The site on this glutaredoxin domain-containing protein from Micrococcales posed a mixed chemical problem. Acidic side chains lay among small hydrophobic surfaces spread over strands, helices and loops, so a binder had to cover nonpolar area while accommodating charges and exposed backbone. The binder was a nanobody (VHH), numbered here sequentially along its chain rather than by an antibody scheme. All structures and effects on binding were computed, not measured.

Target sequence: MTTDDAQRQPQATWASAQSMLADDHAVVLWKPDCEFSAQLMDELRGHPAITWVNVREDEDANARVRELNDGNELTPTVLVGEQVFRNPSADELRATLPG

Starting nanobody: EVQLVESGGGLVQAGGSLGLSCSASGLTVSDYSIGWYRQAPGKQREFVARIFTTGRTAYADTVKGRFTISRDNAKNTVYLQMNSLKPEDTAVYYCSSNRIGSGEYWGQGTLVTVSS

Computed backbone of the complex, before any changes:
Amino acid sequence: MTTDDAQRQPQATWASAQSMLADDHAVVLWKPDCEFSAQLMDELRGHPAITWVNVREDEDANARVRELNDGNELTPTVLVGEQVFRNPSADELRATLPG
Amino acid sequence: EVQLVESGGGLVQAGGSLGLSCSASGLTVSDYSIGWYRQAPGKQREFVARIFTTGRTAYADTVKGRFTISRDNAKNTVYLQMNSLKPEDTAVYYCSSNRIGSGEYWGQGTLVTVSS
């Protein structure tokens, strides 16, 4: 099975995503085969204020997601400015972000 | 030790109003993003409202125009004013604190029952 979700969305590295951290921008740490990640990506496809980072393809992102979750690779984990949202709904993210 | 304690829950008739409080100890509420969530029996927890460290607020579509979140730094307390209540607002309401580099903290919840 292809990783169609990853191919449909531009993927950032953790290094580049760090520069996007802001109160009006979401960095989503996600992984393939996570149903919650897939649902979030489907609901928010193309949102201009969201940057997607695949933690299975970026070692620094993987380390970061585990650091944020007591060692667990919990996805989706979403950073907005100084906040961490663990498995947030698309509705919560839309309410949090501009536009 | 960090504690968040919700209060103000109760029984109210549809169309009525109720004010909830989230009192914090062990953290300063202005340093955290504080959110309200609710969970009705048999349903998943859902987002209600959030106040950011900057004072910006965000609301779920289902409560916009009816609910207001606010913060009183002197009392280290976050409030949720709920107006025009509907039976669908019946749930246990929880407050939660959020900041990178800190643990996620949750209160015990306060029950709000809206009768028709």
């Amino acid at each position: 099975m292809t990783t169609d979700d990853a191919q449909r969305q531009p993927q950032a590295t953790w290094a580049s995503a760090q520069s996007m951290l802001a109160d009006d921008h979401a960095v989503v740490l996600w992984k393939p085969d996570c149903e919650f990640s897939a649902q979030l990506m489907d609901e928010l496809r193309g949102h201009p204020a969201i940057t997607w980072v695949n933690v299975r393809e970026d070692e620094d992102a993987n380390a970061r997601v585990r650091e944020l979750n007591d060692g667990n690779e919990l996805t989706p984990t979403v950073l907005v400015g100084e906040q961490v949202f663990r498995n947030p709904s698309a509705d919560e993210l839309r309410a949090t972000l501009p536009g | 030790e960090v504690q968040l304690v919700e209060s103000g829950g109760g029984l109210v008739q549809a169309g009525g109003s109720l004010g909830l409080s989230c009192s914090a100890s062990g953290l300063t509420v202005s340093d955290y993003s504080i959110g309200w969530y609710r969970q009705a029996p048999g349903k998943q927890r859902e987002f209600v409202a959030r106040i950011f460290t900057t004072g910006r607020t965000a609301y779920a579509d289902t409560v916009k125009g009816r609910f207001t979140i606010s913060r009183d730094n002197a009392k280290n307390t976050v409030y949720l004013q709920m107006n025009s209540l509907k039976p669908e607002d019946t749930a246990v309401y929880y407050c939660s604190s959020n900041r990178i580099g800190s643990g996620e903290y949750w209160g015990q919840g306060t029950l709000v029952t809206v009768s028709s």

The starting design served as the first lead, and each design was built on and compared with the current lead.

The first design combined Asn98Val+Ile100Phe in CDR3. Asn98 had contacted target Gln83 and hydrogen-bonded to the Val84 backbone, while Ile100 lay against Leu79, Glu82, Gln83 and Val84 and paired backbones with Glu82. The variant was expected to fall short of the current lead in binding. It could not be placed reliably on the target; a lost polar group or a crowding ring might have been responsible.

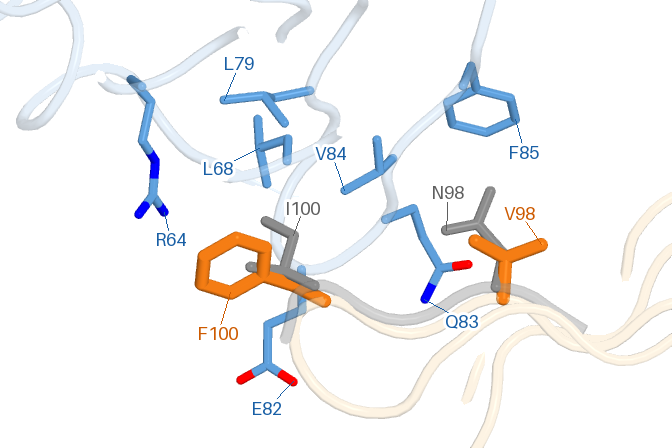
Asn98Val+Ile100Phe near target Leu79 and Glu82 to Phe85, with old side chains gray, new ones orange and target residues blue. Each close-up shows one of several predicted models, with close polar atoms joined by dashes; a bond that most other predictions lack is treated as absent in the text.

Arg56His+Asn98Tyr changed the same asparagine and a CDR2 arginine that hydrogen-bonded to the backbone of target Asp23 and Thr96. Our calculations indicated that the pair strongly disfavored complex formation. No dependable binding geometry emerged, perhaps because neither ring could reproduce the original hydrogen bonds.

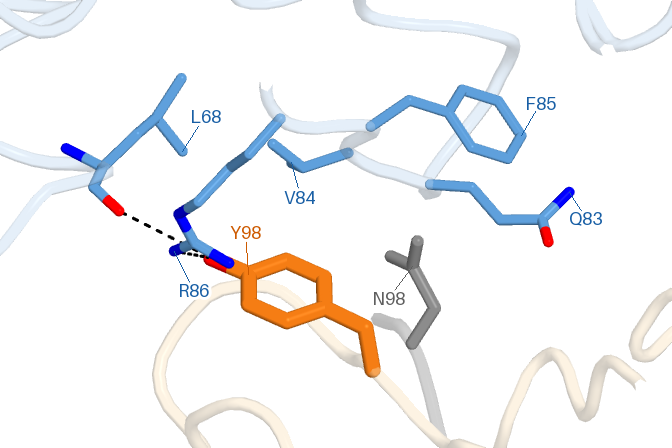
Asn98Tyr beside target Leu68 and Gln83 to Arg86.

Arg56Ile altered that backbone-binding arginine alone. The model predicted greatly impaired binding, with an uncertain placement. Isoleucine has no side-chain hydrogen-bond donor, so the result suggested that the links to target Asp23 and Thr96 mattered.

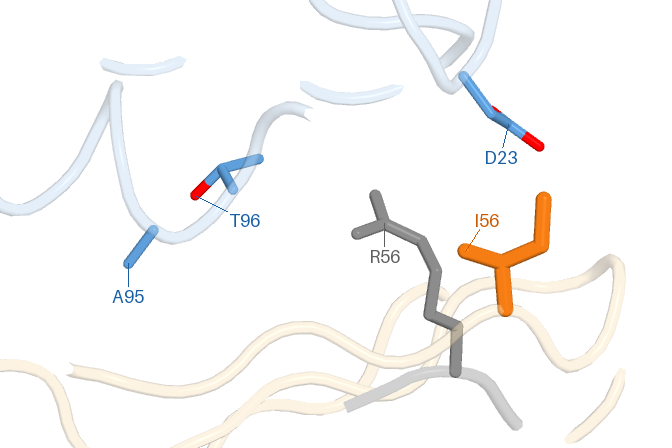
Arg56Ile near target Asp23, Ala95 and Thr96.

Ser33Ala+Arg99Trp replaced a CDR1 serine resting on target Gln83 and a CDR3 arginine that grazed Glu82. This variant was expected to bind less well than the current lead. Its orientation was unresolved. Removing a positive charge near Glu82 was a possible cause, but the two substitutions could not be separated.

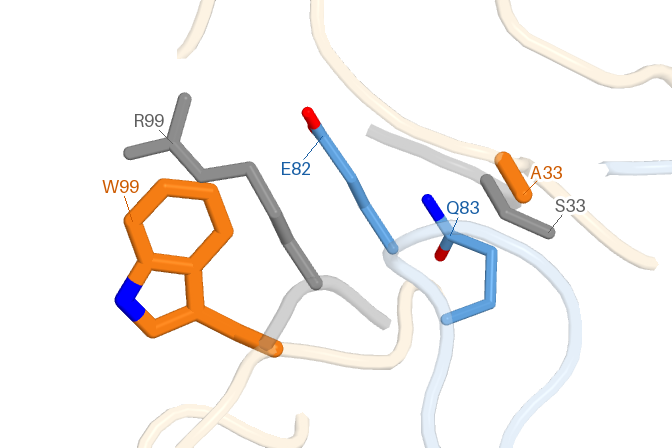
Ser33Ala+Arg99Trp with target Glu82 and Gln83.

Ser33Asn changed only the serine facing target Gln83. The calculations indicated that it disfavored association, and they yielded no trustworthy complex. The larger amide may have lacked room against the glutamine.

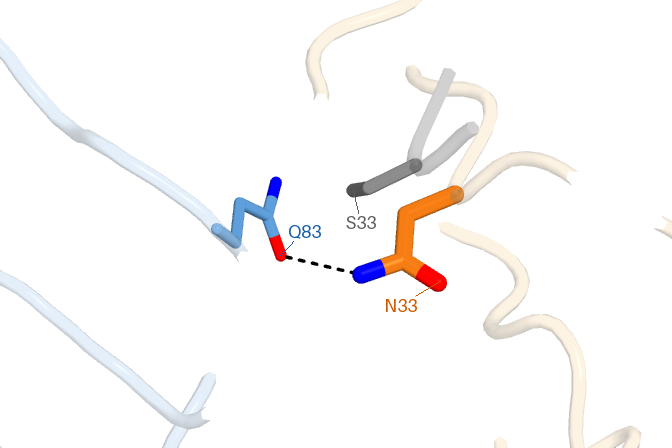
Ser33Asn opposite target Gln83.

Asn98Tyr+Ile100Glu replaced both CDR3 residues lying along target Glu82 to Val84. Predicted binding was severely impaired, and no reliable arrangement was found. Plausibly, tyrosine forfeited the hydrogen bond to Val84, while glutamate put a charge against hydrophobic residues and close to acidic Glu82.

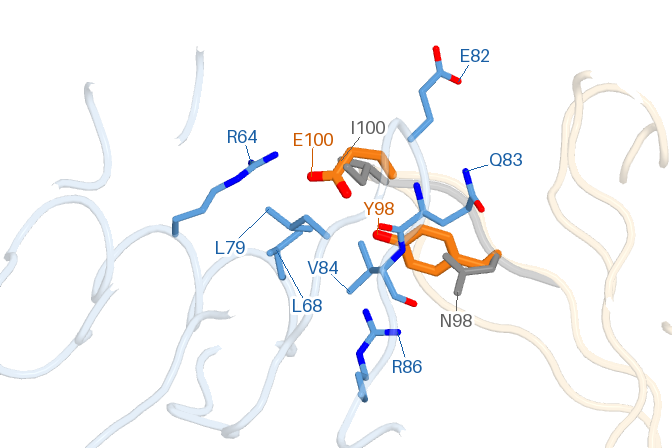
Asn98Tyr+Ile100Glu laid onto the earlier design's pose, near target Leu79, Glu82, Gln83 and Val84.

Phe52Lys+Asn98Asp exchanged a CDR2 ring that contacted target Gln83 and Thr96, along with the asparagine bonded to Val84. The variant was expected to fall far short of the current lead. Its contacts could not be assigned with confidence. Either new charge might have been costly to bury, and aspartate cannot ordinarily donate a hydrogen bond as asparagine does.

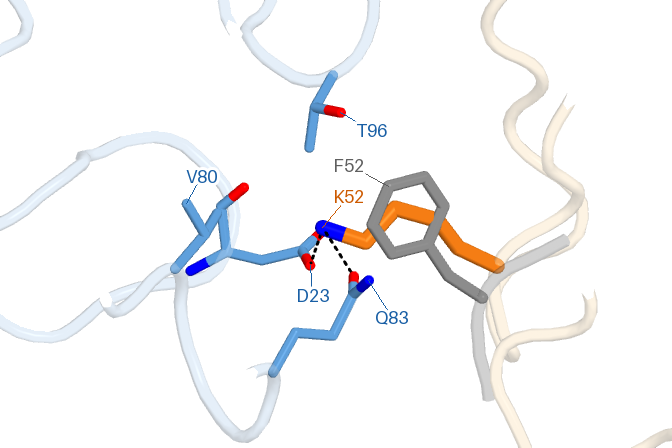
Phe52Lys among target Asp23, Val80, Gln83 and Thr96.

Phe52Met replaced the same ring between target Gln83 and Thr96. Our calculations indicated that it favored complex formation, and it became the current lead. Methionine kept the contact with Thr96 but not with Gln83. A flexible, uncharged side chain may have fitted better than a rigid ring, although no added contact explained the gain.

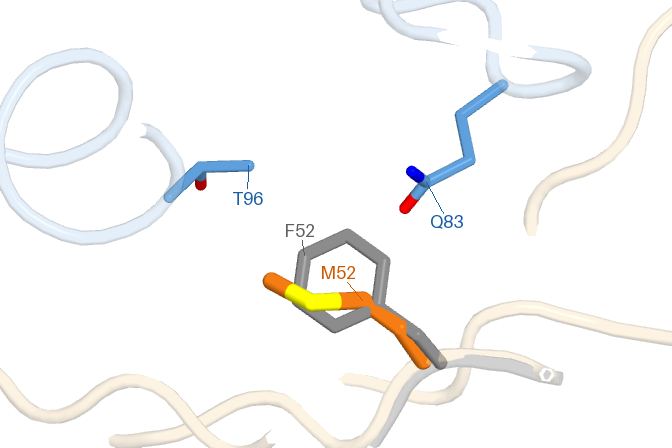
Phe52Met with target Gln83 and Thr96.

Arg50Asn+Tyr59Asp altered two CDR2 residues. Arg50 had lain against target Phe85 and formed a salt bridge with Glu92, whereas Tyr59 only brushed Ala95. The model predicted much weaker binding and gave no credible placement. Loss of the salt bridge was a likely contributor, though the added negative charge could also have counted.

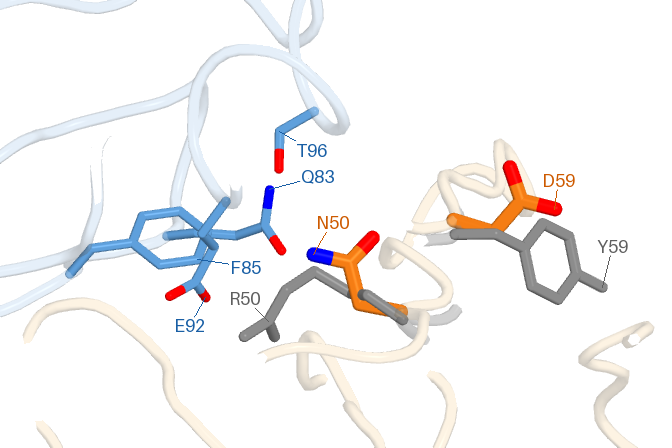
Arg50Asn+Tyr59Asp with target Gln83, Phe85, Glu92 and Thr96.

Tyr59Leu changed only the tyrosine at the edge of target Ala95. The variant was expected to bind about as well as the current lead, which was retained. Leucine made similarly marginal contact, suggesting that the aromatic ring contributed little.

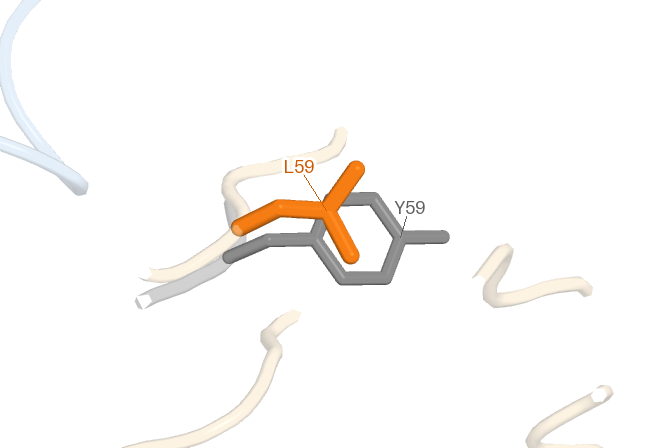
Tyr59Leu, with no target residue close enough to be drawn.

Ser33Ala+Ala58Gly trimmed two side chains. In the current lead, Ser33 contacted and hydrogen-bonded to target Gln83, and Ala58 in CDR2 rested on Ala95. The calculations indicated that the pair favored binding, and both were carried forward. Ala33 still met Gln83, while Gly58 scarcely reached Ala95. Elsewhere, Arg50 gained a hydrogen bond to target Thr96, Arg56 reached Pro98, and Asn98 traded contact with Gln83 for Phe85. The smaller residues may together have let the nanobody settle more favorably.

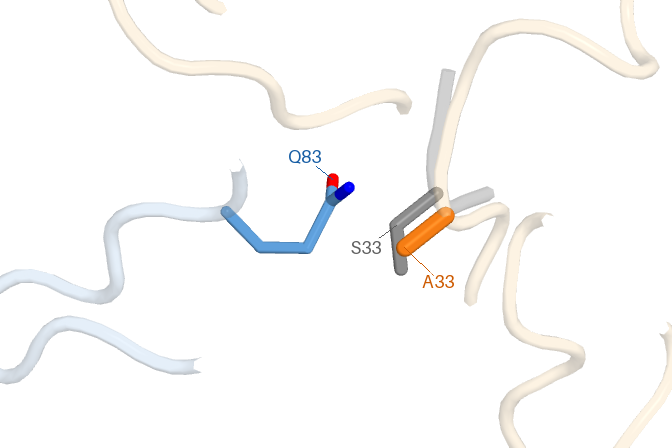
Ser33Ala facing target Gln83.

Arg99Asp reversed the charge of a residue that by then formed a salt bridge with target Glu82. Predicted binding was impaired. Aspartate only skimmed Glu82 and Val84, and Ile100 lost its contacts with Leu79 and Glu82, including the backbone hydrogen bond. A new contact between binder Thr54 and target Asp23 did not compensate. Replacing attraction with repulsion probably loosened this stretch of CDR3.

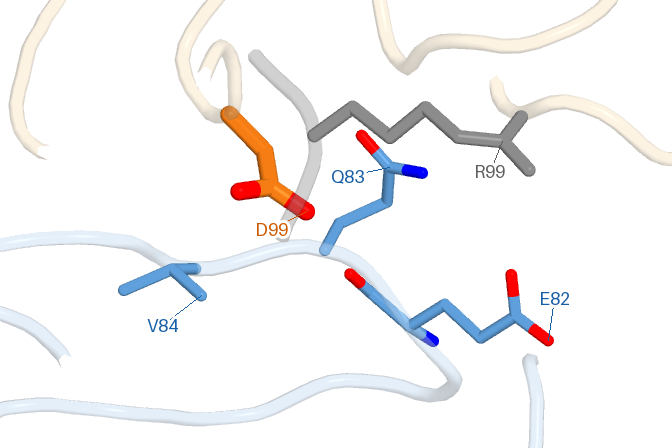
Arg99Asp beside target Glu82, Gln83 and Val84.

Ala33Ser+Tyr59Gln restored serine where alanine met target Gln83 and replaced the tyrosine bordering Ala95. The variant was expected to trail the current lead. Both new residues made much the same contacts as the old, but Asn98 lost target Phe85. The earlier tolerance of leucine at position 59 pointed toward serine as the cause, without excluding glutamine.

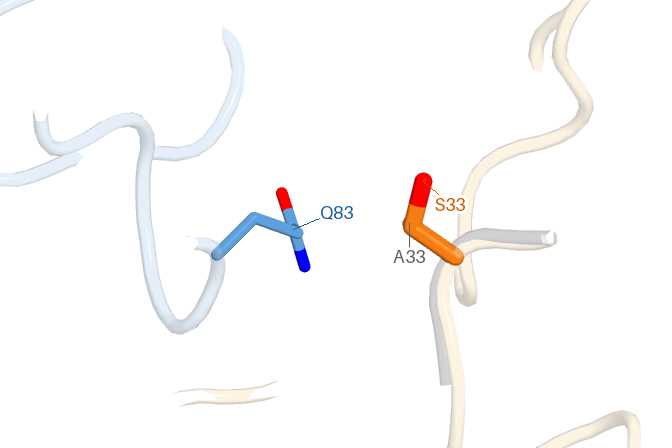
Ala33Ser against target Gln83.

Tyr32Arg+Ile100Val changed a CDR1 tyrosine with no persistent target contact and the isoleucine spanning target Leu79 and Glu82 to Val84. Our calculations indicated that the pair favored complex formation, making it the current lead. Arg32 just reached Gln83. Valine gave up Leu79 and Gln83 but kept Glu82, Val84 and the backbone hydrogen bond. Asn98 lost Phe85 and gained a backbone-to-backbone bond with Val84, and Arg99 settled against Glu82. A shorter side chain may have allowed closer backbone pairing, though neither substitution was tested alone.

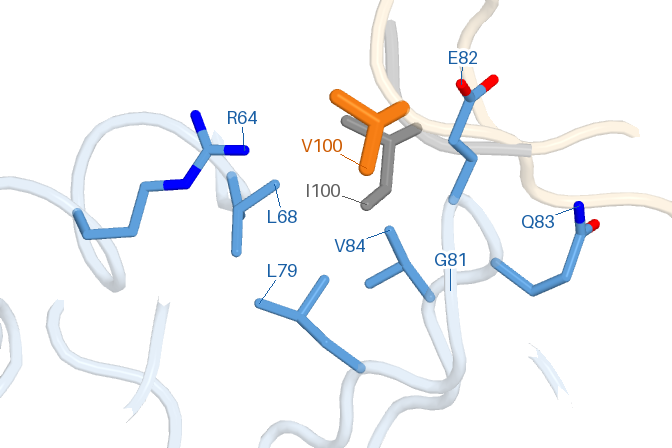
Ile100Val near target Leu68, Leu79 and Glu82 to Val84.

Arg32Met removed the charge from the residue grazing target Gln83. The model predicted essentially unaltered binding, and arginine was kept. Methionine touched Gln83 just as lightly, implying that the charge was not what had improved the preceding design.

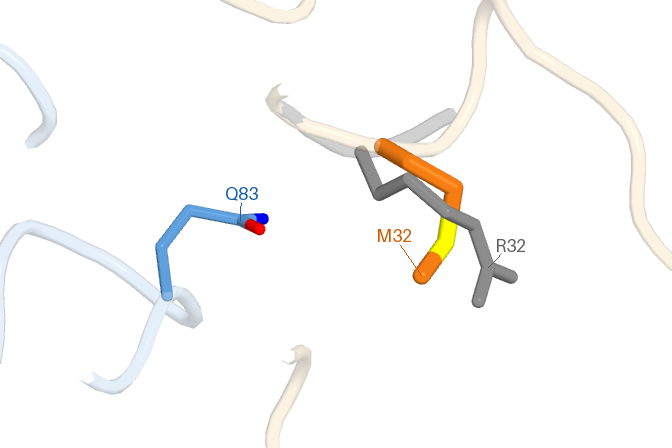
Arg32Met near target Gln83.

Arg56Ser shortened the side chain that bonded to the backbone of target Asp23 and Thr96 and lay against Pro98. The variant was expected to bind far less well than the current lead. Serine held no lasting target contact, and a new hydrogen bond from Asn98 to target Arg86 did not offset this. A hydroxyl was apparently no substitute for arginine's reach and multiple donors.

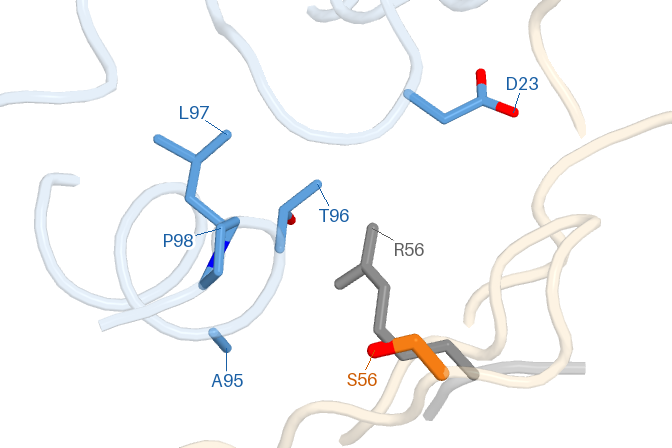
Arg56Ser with target Asp23 and Ala95 to Pro98.

Ala33Pro+Arg56Thr replaced that arginine and the alanine, which now both contacted target Gln83 and hydrogen-bonded to it through its backbone. The calculations indicated that the pair strongly disfavored association, leaving the binding mode undetermined. Losing Arg56 could have sufficed, given the single substitutions there, but proline also lacks a backbone NH.

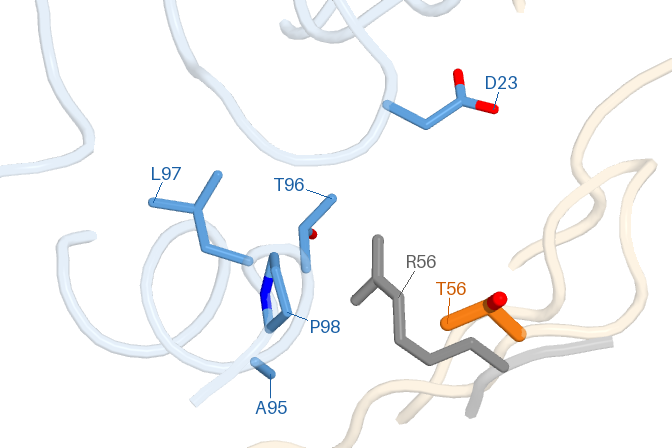
Arg56Thr near target Asp23 and Ala95 to Pro98.

Gly101Asp added a side chain at a CDR3 position with no sustained target contact. Predicted binding improved, and the design became the current lead. Aspartate sat close to the like charge of target Glu82, which did not explain the gain. However, Val100 acquired a contact with target Leu68, so replacing flexible glycine may have favored a better loop shape.

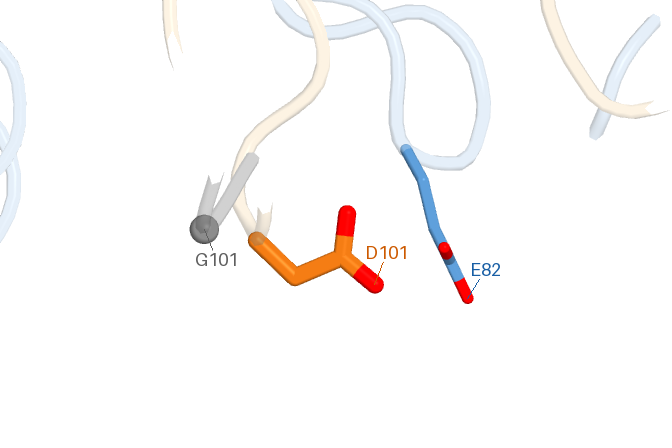
Gly101Asp near target Glu82.

Ala33Asn enlarged the residue that rested on target Gln83 and bonded to it through the backbone. The variant was expected to fall well below the current lead in binding. Asparagine still touched Gln83, but the hydrogen bond disappeared. So did the contacts of Arg56 with target Leu97 and of framework Asp61 with target Asp91, and the packing of Arg99 against Glu82. These scattered losses suggested that added bulk shifted the whole nanobody.

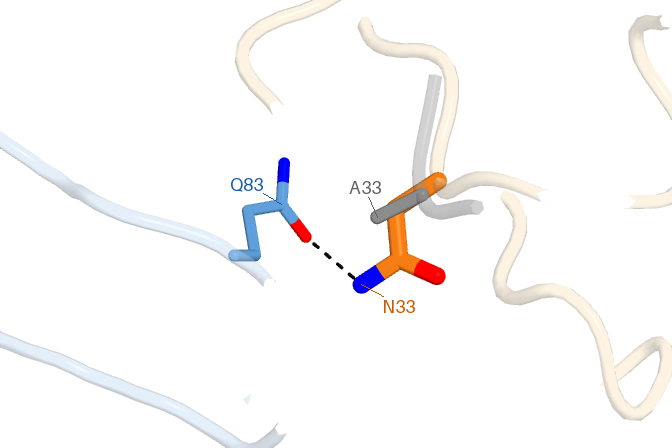
Ala33Asn against target Gln83.

The best design overall carried Tyr32Arg+Ser33Ala+Phe52Met+Ala58Gly+Ile100Val+Gly101Asp. It was predicted to bind far better than the starting nanobody, with a confidently modelled interface.

Final nanobody: EVQLVESGGGLVQAGGSLGLSCSASGLTVSDRAIGWYRQAPGKQREFVARIMTTGRTGYADTVKGRFTISRDNAKNTVYLQMNSLKPEDTAVYYCSSNRVDSGEYWGQGTLVTVSS

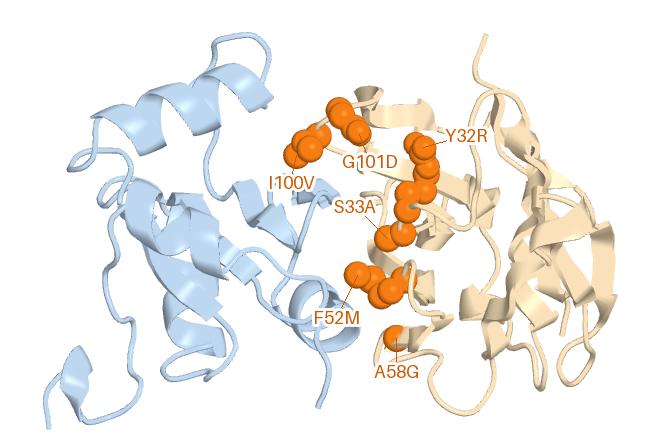
The whole final complex, with the target pale blue, the binder pale orange and side chains that differ from the start as orange spheres.

Taken together, the predictions favored arginines facing the target's acidic groups and backbone. Arg56 had the clearest support: in the final model it bonded to the backbone of Asp23 and Thr96, formed a salt bridge with Asp23 and lay against Leu97 and Pro98. Arg99 paired with Glu82, and Arg50 with Glu92, although Arg50 was never changed alone. Framework Tyr37 and Phe47 also met Glu92, and binder Glu104 paired with target Arg86; these were untested.

Between the charges, the predictions favored modest side chains: alanine at binder position 33 against Gln83, and flexible methionine at 52 against Thr96 and Asp23. Asn98 and a compact hydrophobic residue at 100 held CDR3 along Glu82 to Val84 through backbone hydrogen bonds. Positions 32 and 59 each tolerated a hydrophobic replacement, and aspartate was preferred to glycine at 101 despite the nearby Glu82. The changes to avoid, on this computed evidence, were replacing Arg56, reversing the charge at 99 and enlarging position 33 to asparagine. Replacing Asn98, or placing a ring or an acid at 100, was also disfavored, though only in combined substitutions.